The surface this binder covers on YciE, a ferritin-like metal-binding protein from Neolewinella, is made of helices and their adjoining loops. It is rich in aspartate and glutamate, with a few hydrophobic side chains among them. The binder is a 73-residue minibinder that meets it with its second and third helices.

Target sequence: MKNLQGLLEHQLRDLYSAEGQYAEILPKMVAAASDSKLKAMFTDHLKQTKSQQDRVRQLLEDIDVKPGGVKCEAMAGLIKECQGMIDEDTTAAVKDAGLIAEAQRCEHYEISGYGTATKYAMTLGHDDMVEVLDAILDEESRFDEELNDLAIQEINQKAV

Starting binder sequence: DPYAELRRVTLEEAARYYREIAALGQEEGPLLWLRILAERLEKAKDEKKFFRLQRVIERLFGRFDRVLAAAAQ

The predicted pose of the binder on its target:
């Protein structure tokens, strides 16, 4: 790649892959969670993740870029750790705390990725793309905050 | 090419915007994007791809109109 536009397109394709991988593990995280609020949060976030992937796909297709063809290795590693937490022999309370920790790592990866892509889009004058990416970034930030609050206020105390 | 006239007009407008914005000595990022978009539009054979690209280009023209208006003040 020779310019910032090429880098932006690569970042978007990476995020497309990351969202797809996240959407695959989220149903398993729902099944593994015991706390009803946590189950509901993962269930709702699966819907957000699918919508986010579709919005990234649309951004790429609008500029004649194929969405597929890039595997996000960072998310693959994070998803492997999510599966490890799902498979670990723990109490229900410890499992819930661990699942939140894994989910927040995924969220911070995506917050970094969407934040970076937004800045590239701003420099390149993609004003409509900035709106879409900023909306996704806000969704990921809010979910991270909700996970953090649930962990602090309810989940982690149960695991002591 | 059923979109030949719209493609020609859009590419002509892109060339005009490029010259006018470049003369201001700013907006280097958006100018790079305009050049890339124009190249992709010129090559677009599929109706869906063509109109998606054309819509993106027109939004960039809207940005450039605002830049030129601000420079005239």
């Amino acid at each position: 790649m020779k310019n910032l536009q090429g880098l932006l397109e690569h970042q978007l394709r990476d995020l497309y892959s990351a969202e797809g991988q996240y959407a695959e593990i989220l149903p398993k995280m729902v099944a593994a969670a015991s706390d009803s609020k946590l189950k509901a949060m993962f269930t709702d976030h699966l819907k957000q993740t699918k919508s986010q992937q579709d919005r990234v796909r649309q951004l790429l297709e609008d500029i004649d870029v194929k969405p597929g063809g890039v595997k996000c290795e960072a998310m693959a590693g994070l998803i492997k750790e999510c599966q490890g937490m799902i498979d670990e022999d723990t109490t229900a309370a410890v499992k819930d705390a661990g699942l939140i920790a894994e989910a927040q790592r995924c969220e911070h990866y995506e917050i970094s990725g969407y934040g970076t892509a937004t800045k590239y889009a701003m420099t390149l004058g993609h004003d409509d793309m900035v709106e879409v990416l900023d909306a996704i970034l806000d969704e990921e930030s809010r979910f991270d905050e909700e996970l953090n609050d649930l962990a602090i206020q309810e989940i982690n105390q149960k695991a002591v | 090419d059923p979109y030949a006239e719209l493609r020609r007009v859009t590419l002509e407008e892109a060339a005009r915007y490029y010259r006018e914005i470049a003369a201001l000595g700013q907006e280097e990022g958006p100018l790079l994007w305009l050049r890339i978009l124009a190249e992709r539009l010129e090559k677009a054979k599929d109706e869906k791809k063509f109109f998606r690209l054309q819509r993106v280009i027109e939004r960039l023209f809207g940005r450039f109109d605002r830049v030129l208006a601000a420079a005239a003040q």

At the start, binder helix 2 lies against target N3, Q5, E9, I63 and the stretch from L124 to H126. Helix 3 runs from target E61–D64 across to G125, D127 and D128. Every structure and change in binding here comes from computation, not measurement. Each mutant carries one substitution in the binder and is compared with the working design, the best one so far.

Does W33A reduce the binder's predicted affinity for the target? No, it raises it greatly. The helix 2 tryptophan rests against target Q5, I63 and H126 and hydrogen bonds to H126. Alanine gives these up and touches target L124, while binder L37 gains contact with target I63. Removing the bulky ring probably lets the helix settle more snugly. This mutant becomes the working design.

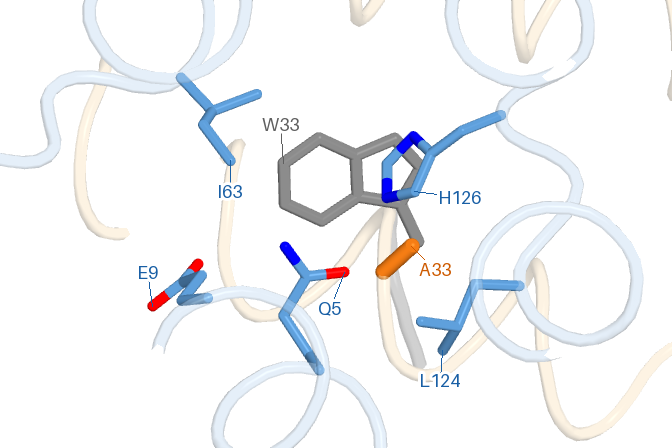
W33A near target Q5, I63, L124 and H126, with the old side chain in gray, the new one in orange and target residues in blue. These views use one predicted model apiece and draw its polar contacts as dashes; some don't hold up in repeat predictions, and the text doesn't count them.

Does L60F weaken or strengthen the modelled grip on the target? Neither, it is essentially unchanged. Leucine in helix 3 lies against target G125, and phenylalanine keeps that contact while also reaching H126. This loop seems to accept either large hydrophobic side chain, with no evident benefit from the extra reach. The working design keeps leucine.

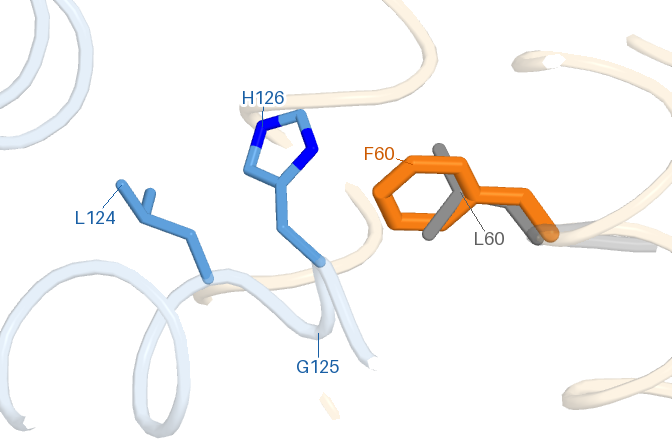
L60F beside target L124, G125 and H126.

What is the expected binding outcome of P30Y? Binding is likely much impaired relative to the working design. The proline in helix 2 sits against target L124 and G125, but with tyrosine no reliable bound arrangement emerges. A compact, rigid ring may fit this spot where a long aromatic side chain cannot. Proline stays.

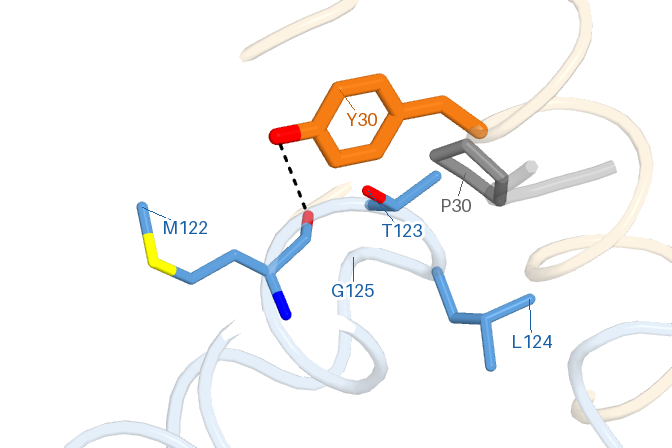
P30Y with target M122, T123, L124 and G125.

Does R63F lower the computed affinity? Yes, sharply. The helix 3 arginine touches target G125 and forms a salt bridge with D127, whereas the phenylalanine mutant cannot be placed on the target with confidence. An uncharged ring has no way to replace that ion pair, which plausibly accounts for the loss. The substitution is dropped.

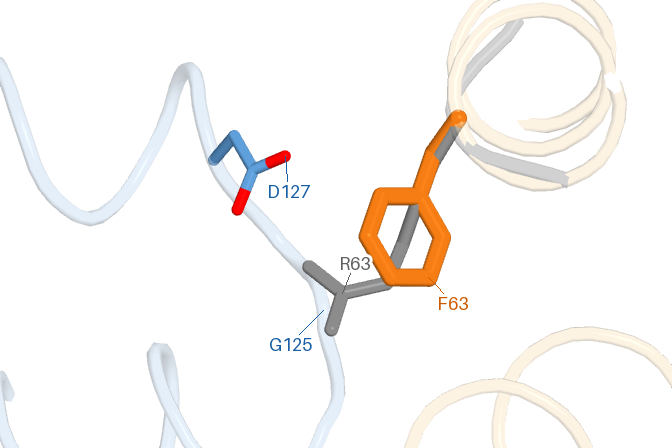
R63F overlaid on the earlier design's pose, near target G125 and D127.

Is L32P predicted to loosen or tighten the binder's hold? It loosens it greatly. Leucine contacts target N3, and with proline the binding mode becomes uncertain. Proline shortens the side chain and restricts the backbone, so it may both lose the contact and distort helix 2. Leucine is retained.

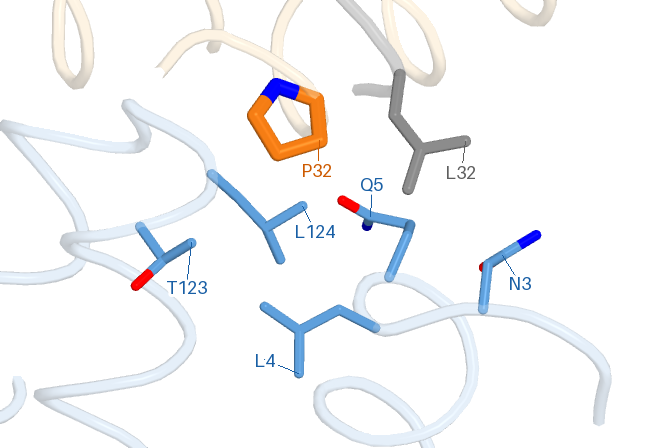
L32P superimposed on the earlier pose, with target N3, L4, Q5 and L124.

How is L37H expected to compare with the working design? It likely binds far less well and is set aside. Both leucine and histidine at this helix 2 position touch target I63, so the contacts alone do not explain the drop. One possibility is that a polar ring is a poor partner for isoleucine and costly to shield from water.

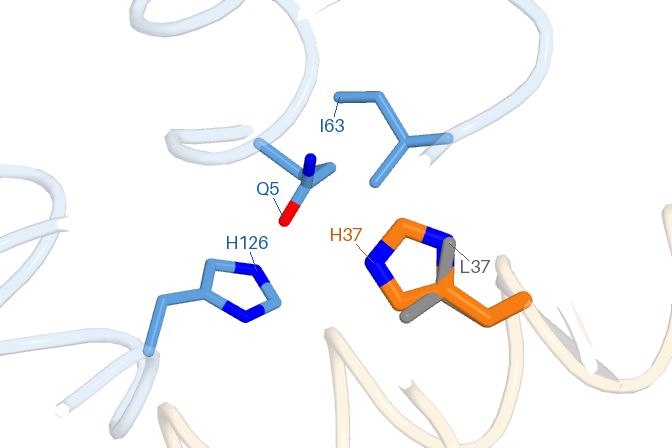
L37H among target Q5, I63 and H126.

Does L53F cost the binder any predicted affinity? Yes, a great deal. Phenylalanine meets target I63 and D64 just as leucine does, but its helix 3 neighbor R52 loses a salt bridge to target E61. The larger, stiffer ring may shift the helix enough to disturb that pairing. The working design is unchanged.

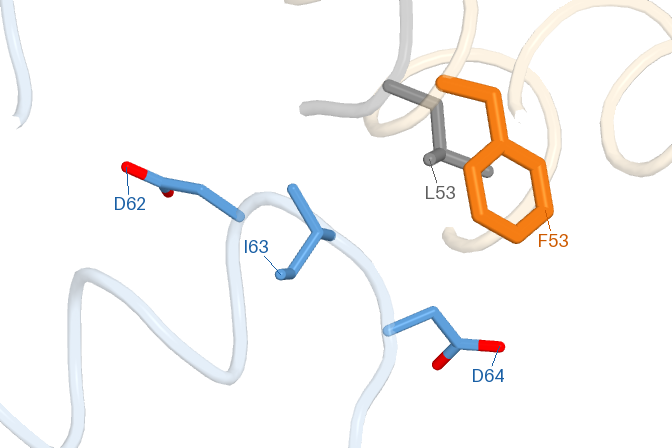
L53F against target D62, I63 and D64.

Does G29A make the modelled grip weaker or stronger? Much weaker. This helix 2 glycine only grazes target T123 and L124, yet the alanine mutant has no well-defined position on the target. So faint a contact explains little. There may be no room for a methyl group, or the backbone may need a shape that glycine adopts more easily. Glycine stays.

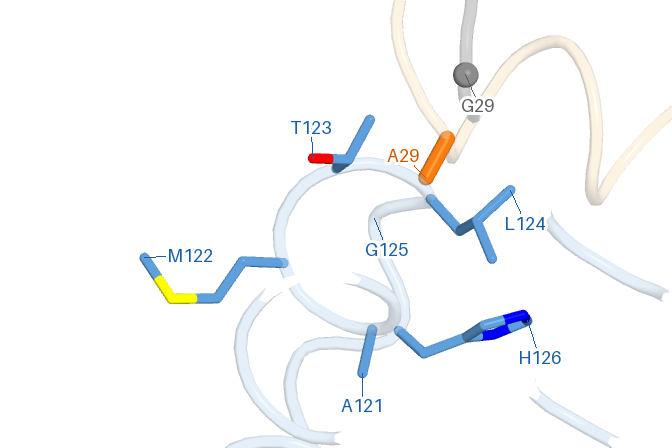
G29A laid onto the earlier pose, beside the target stretch from A121 to H126.

What is K49E expected to do to binding? It likely impairs it severely. Lysine in helix 3 lies along target D64 and forms a salt bridge with it, while glutamate yields no dependable model of the complex. Reversing the charge presumably turns attraction into repulsion at this acidic loop. Lysine is kept.

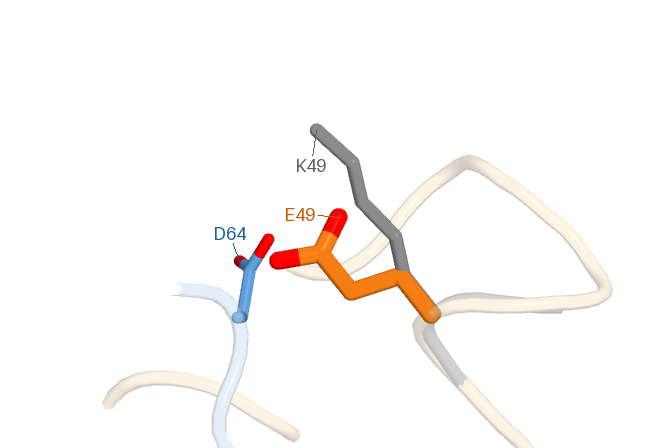
K49E overlaid on the earlier pose, next to target D64.

Does R52K reduce the computed affinity? No, it leaves it about as it is. Arginine in helix 3 touches target E61 and D62 and pairs with the charge of E61. Lysine preserves both that salt bridge and the D62 contact, so the two basic residues appear interchangeable here. The substitution is not carried forward.

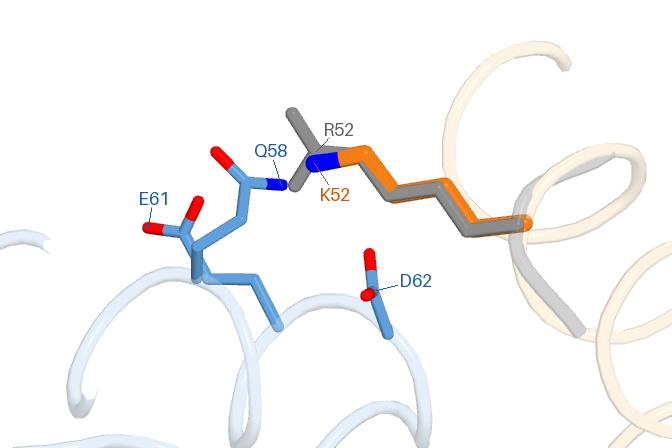
R52K with target Q58, E61 and D62.

Would L32R weaken or strengthen the predicted grip? It weakens it markedly. Where leucine in helix 2 rests against target N3, arginine only brushes it. Together with the proline result, this suggests that leucine's shape and nonpolar surface matter here, beyond any effect on the backbone. Leucine again stays.

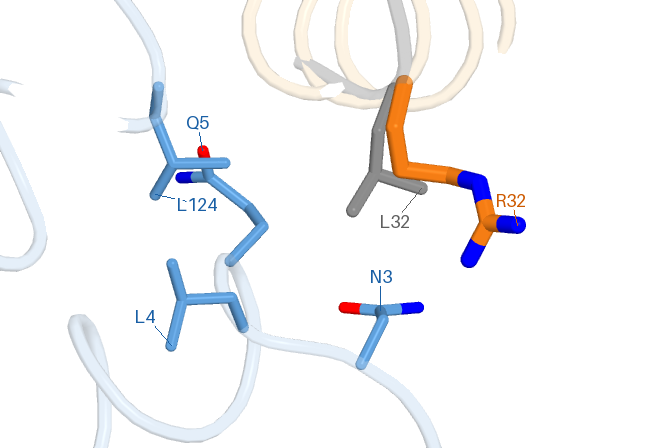
L32R near target N3, L4, Q5 and L124.

What binding outcome is expected from L60A? Likely a large loss relative to the working design. Leucine covers target G125, and with alanine the binder finds no convincing placement. Since phenylalanine is tolerated here, the position seems to need enough bulk to reach a target glycine, which has no side chain to meet it halfway. The mutant is discarded.

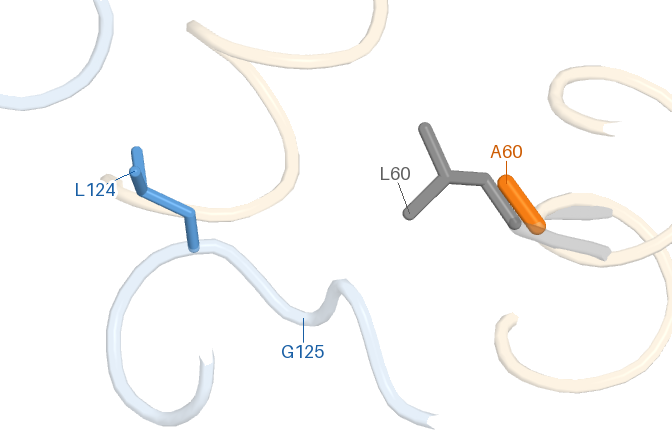
L60A superimposed on the earlier pose, facing target L124 and G125.

Does R40W diminish the predicted affinity? Yes, greatly. The helix 2 arginine links two parts of the target, with a salt bridge to E9 and a hydrogen bond to the backbone of I63. With tryptophan, the bound arrangement is uncertain. Its ring can donate a hydrogen bond but lacks the charge and flexible reach that probably matter here. Arginine remains.

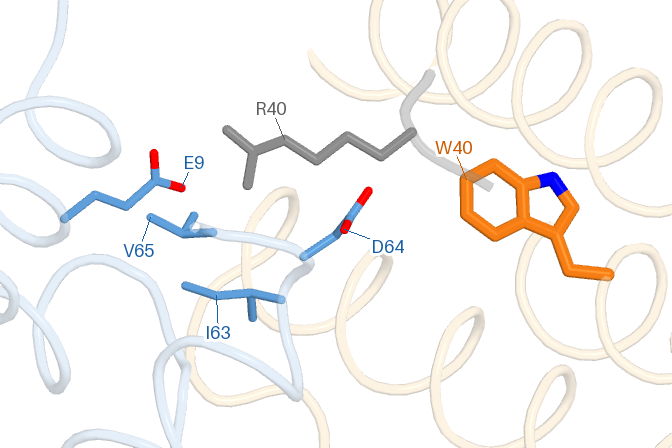
R40W laid onto the earlier pose, with target E9, I63, D64 and V65.

Does R40F loosen or tighten the modelled hold? It also loosens it greatly, leaving no trustworthy placement. Phenylalanine's side chain can neither pair with target E9 nor hydrogen bond to the I63 backbone. Both aromatic mutants suggest that bulk cannot stand in for these polar interactions, and neither is kept.

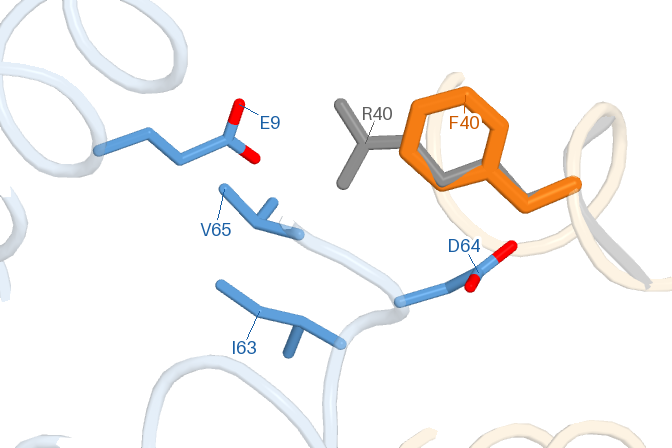
R40F overlaid on the earlier pose, with target E9, I63, D64 and V65.

How is V56L expected to fare against the working design? Binding is likely impaired. Leucine touches target D62 and I63 as the helix 3 valine does, and binder L32 gains contact with target L124. However, binder P30 and R63 both lose contact with target G125, and binder R66 loses its salt bridge to target D127. The longer side chain may tilt the binder away from that loop. Valine stays.

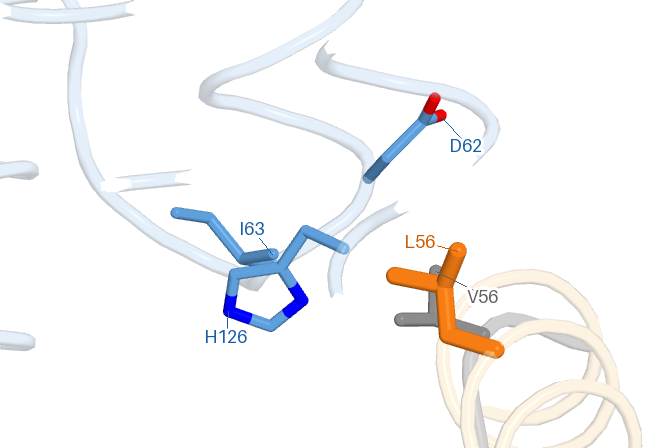
V56L near target D62, I63 and H126.

Does A33L reduce the computed affinity? Yes, by a wide margin. Alanine fits against target L124, while the leucine mutant has no reliable binding mode. Both leucine and the original tryptophan do far worse than alanine, which points to limited space under this part of helix 2. Alanine is retained.

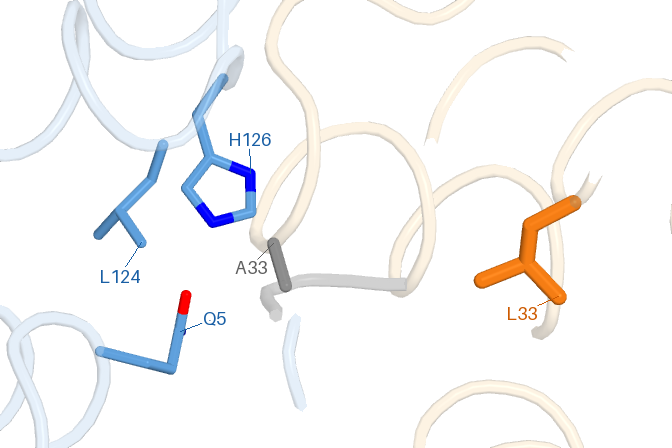
A33L superimposed on the earlier pose, among target Q5, L124 and H126.

Is the predicted grip weaker or stronger with I36T? Neither, it is much the same. Threonine keeps isoleucine's contact with target Q5, and nearby binder L32 gains contacts with target Q5 and L124. Isoleucine and threonine both branch close to the backbone, and a polar glutamine partner may suit either. The working design keeps isoleucine.

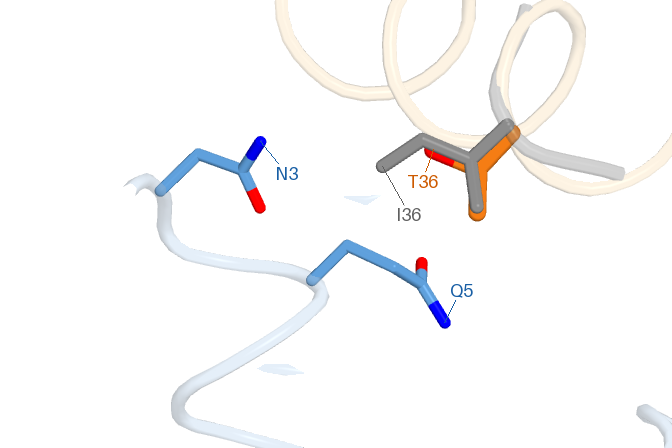
I36T beside target N3 and Q5.

What is the expected effect of R52N on binding? It is likely improved relative to the working design. Asparagine keeps the contact with target D62 and replaces arginine's salt bridge to E61 with a hydrogen bond to that residue's backbone. Binder K48, a helical turn away, now pairs with the E61 side chain. Engaging both parts of this glutamate may explain a gain that lysine at position 52 does not give. The substitution is carried forward.

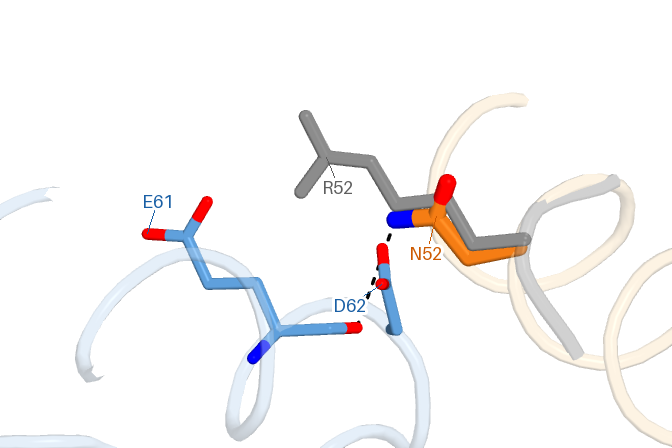
R52N with target E61 and D62.

The best design overall combines W33A and R52N. It is predicted to bind far better than the starting design, and its interface is modelled with confidence.

Final binder sequence: DPYAELRRVTLEEAARYYREIAALGQEEGPLLALRILAERLEKAKDEKKFFNLQRVIERLFGRFDRVLAAAAQ

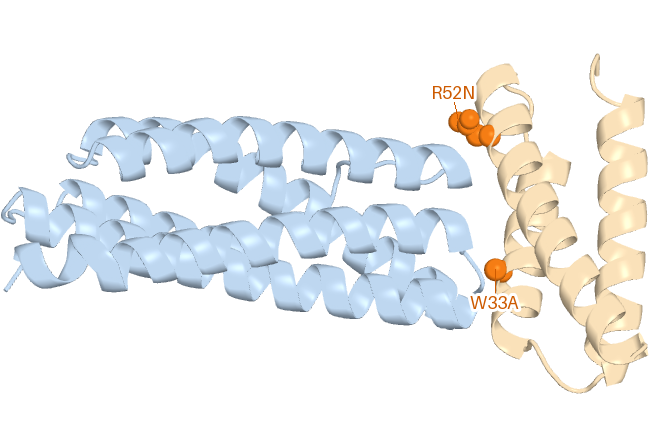
The whole final complex, with the target in pale blue, the binder in pale orange and the side chains changed by W33A and R52N as orange spheres.

What, then, does this target want from a binder? The predictions favor positive charges facing its acidic residues, especially binder R40 at target E9, K49 at D64 and R63 at D127. Binder K48, R55, R59 and R66 add salt bridges to target E61, D62, D128 and D127 respectively, though none is tested by substitution. At binder position 52, a short neutral side chain that hydrogen bonds to the target backbone does better than either basic residue.

Between the charges, the predictions favor closely matched sizes. The binder does best with glycine at 29, proline at 30 and alanine at 33, all near target L124. It needs leucine-like packing at 32 against target N3, and aliphatic side chains around target I63, supplied by binder L37, L53 and V56. Binder position 60 needs bulk, either leucine or phenylalanine, while 36 accepts isoleucine or threonine. The changes to avoid are larger side chains at 29, 30, 33, 53 and 56, a small one at 60, proline or arginine at 32, histidine at 37, aromatic rings at 40 or 63, and a negative charge at 49.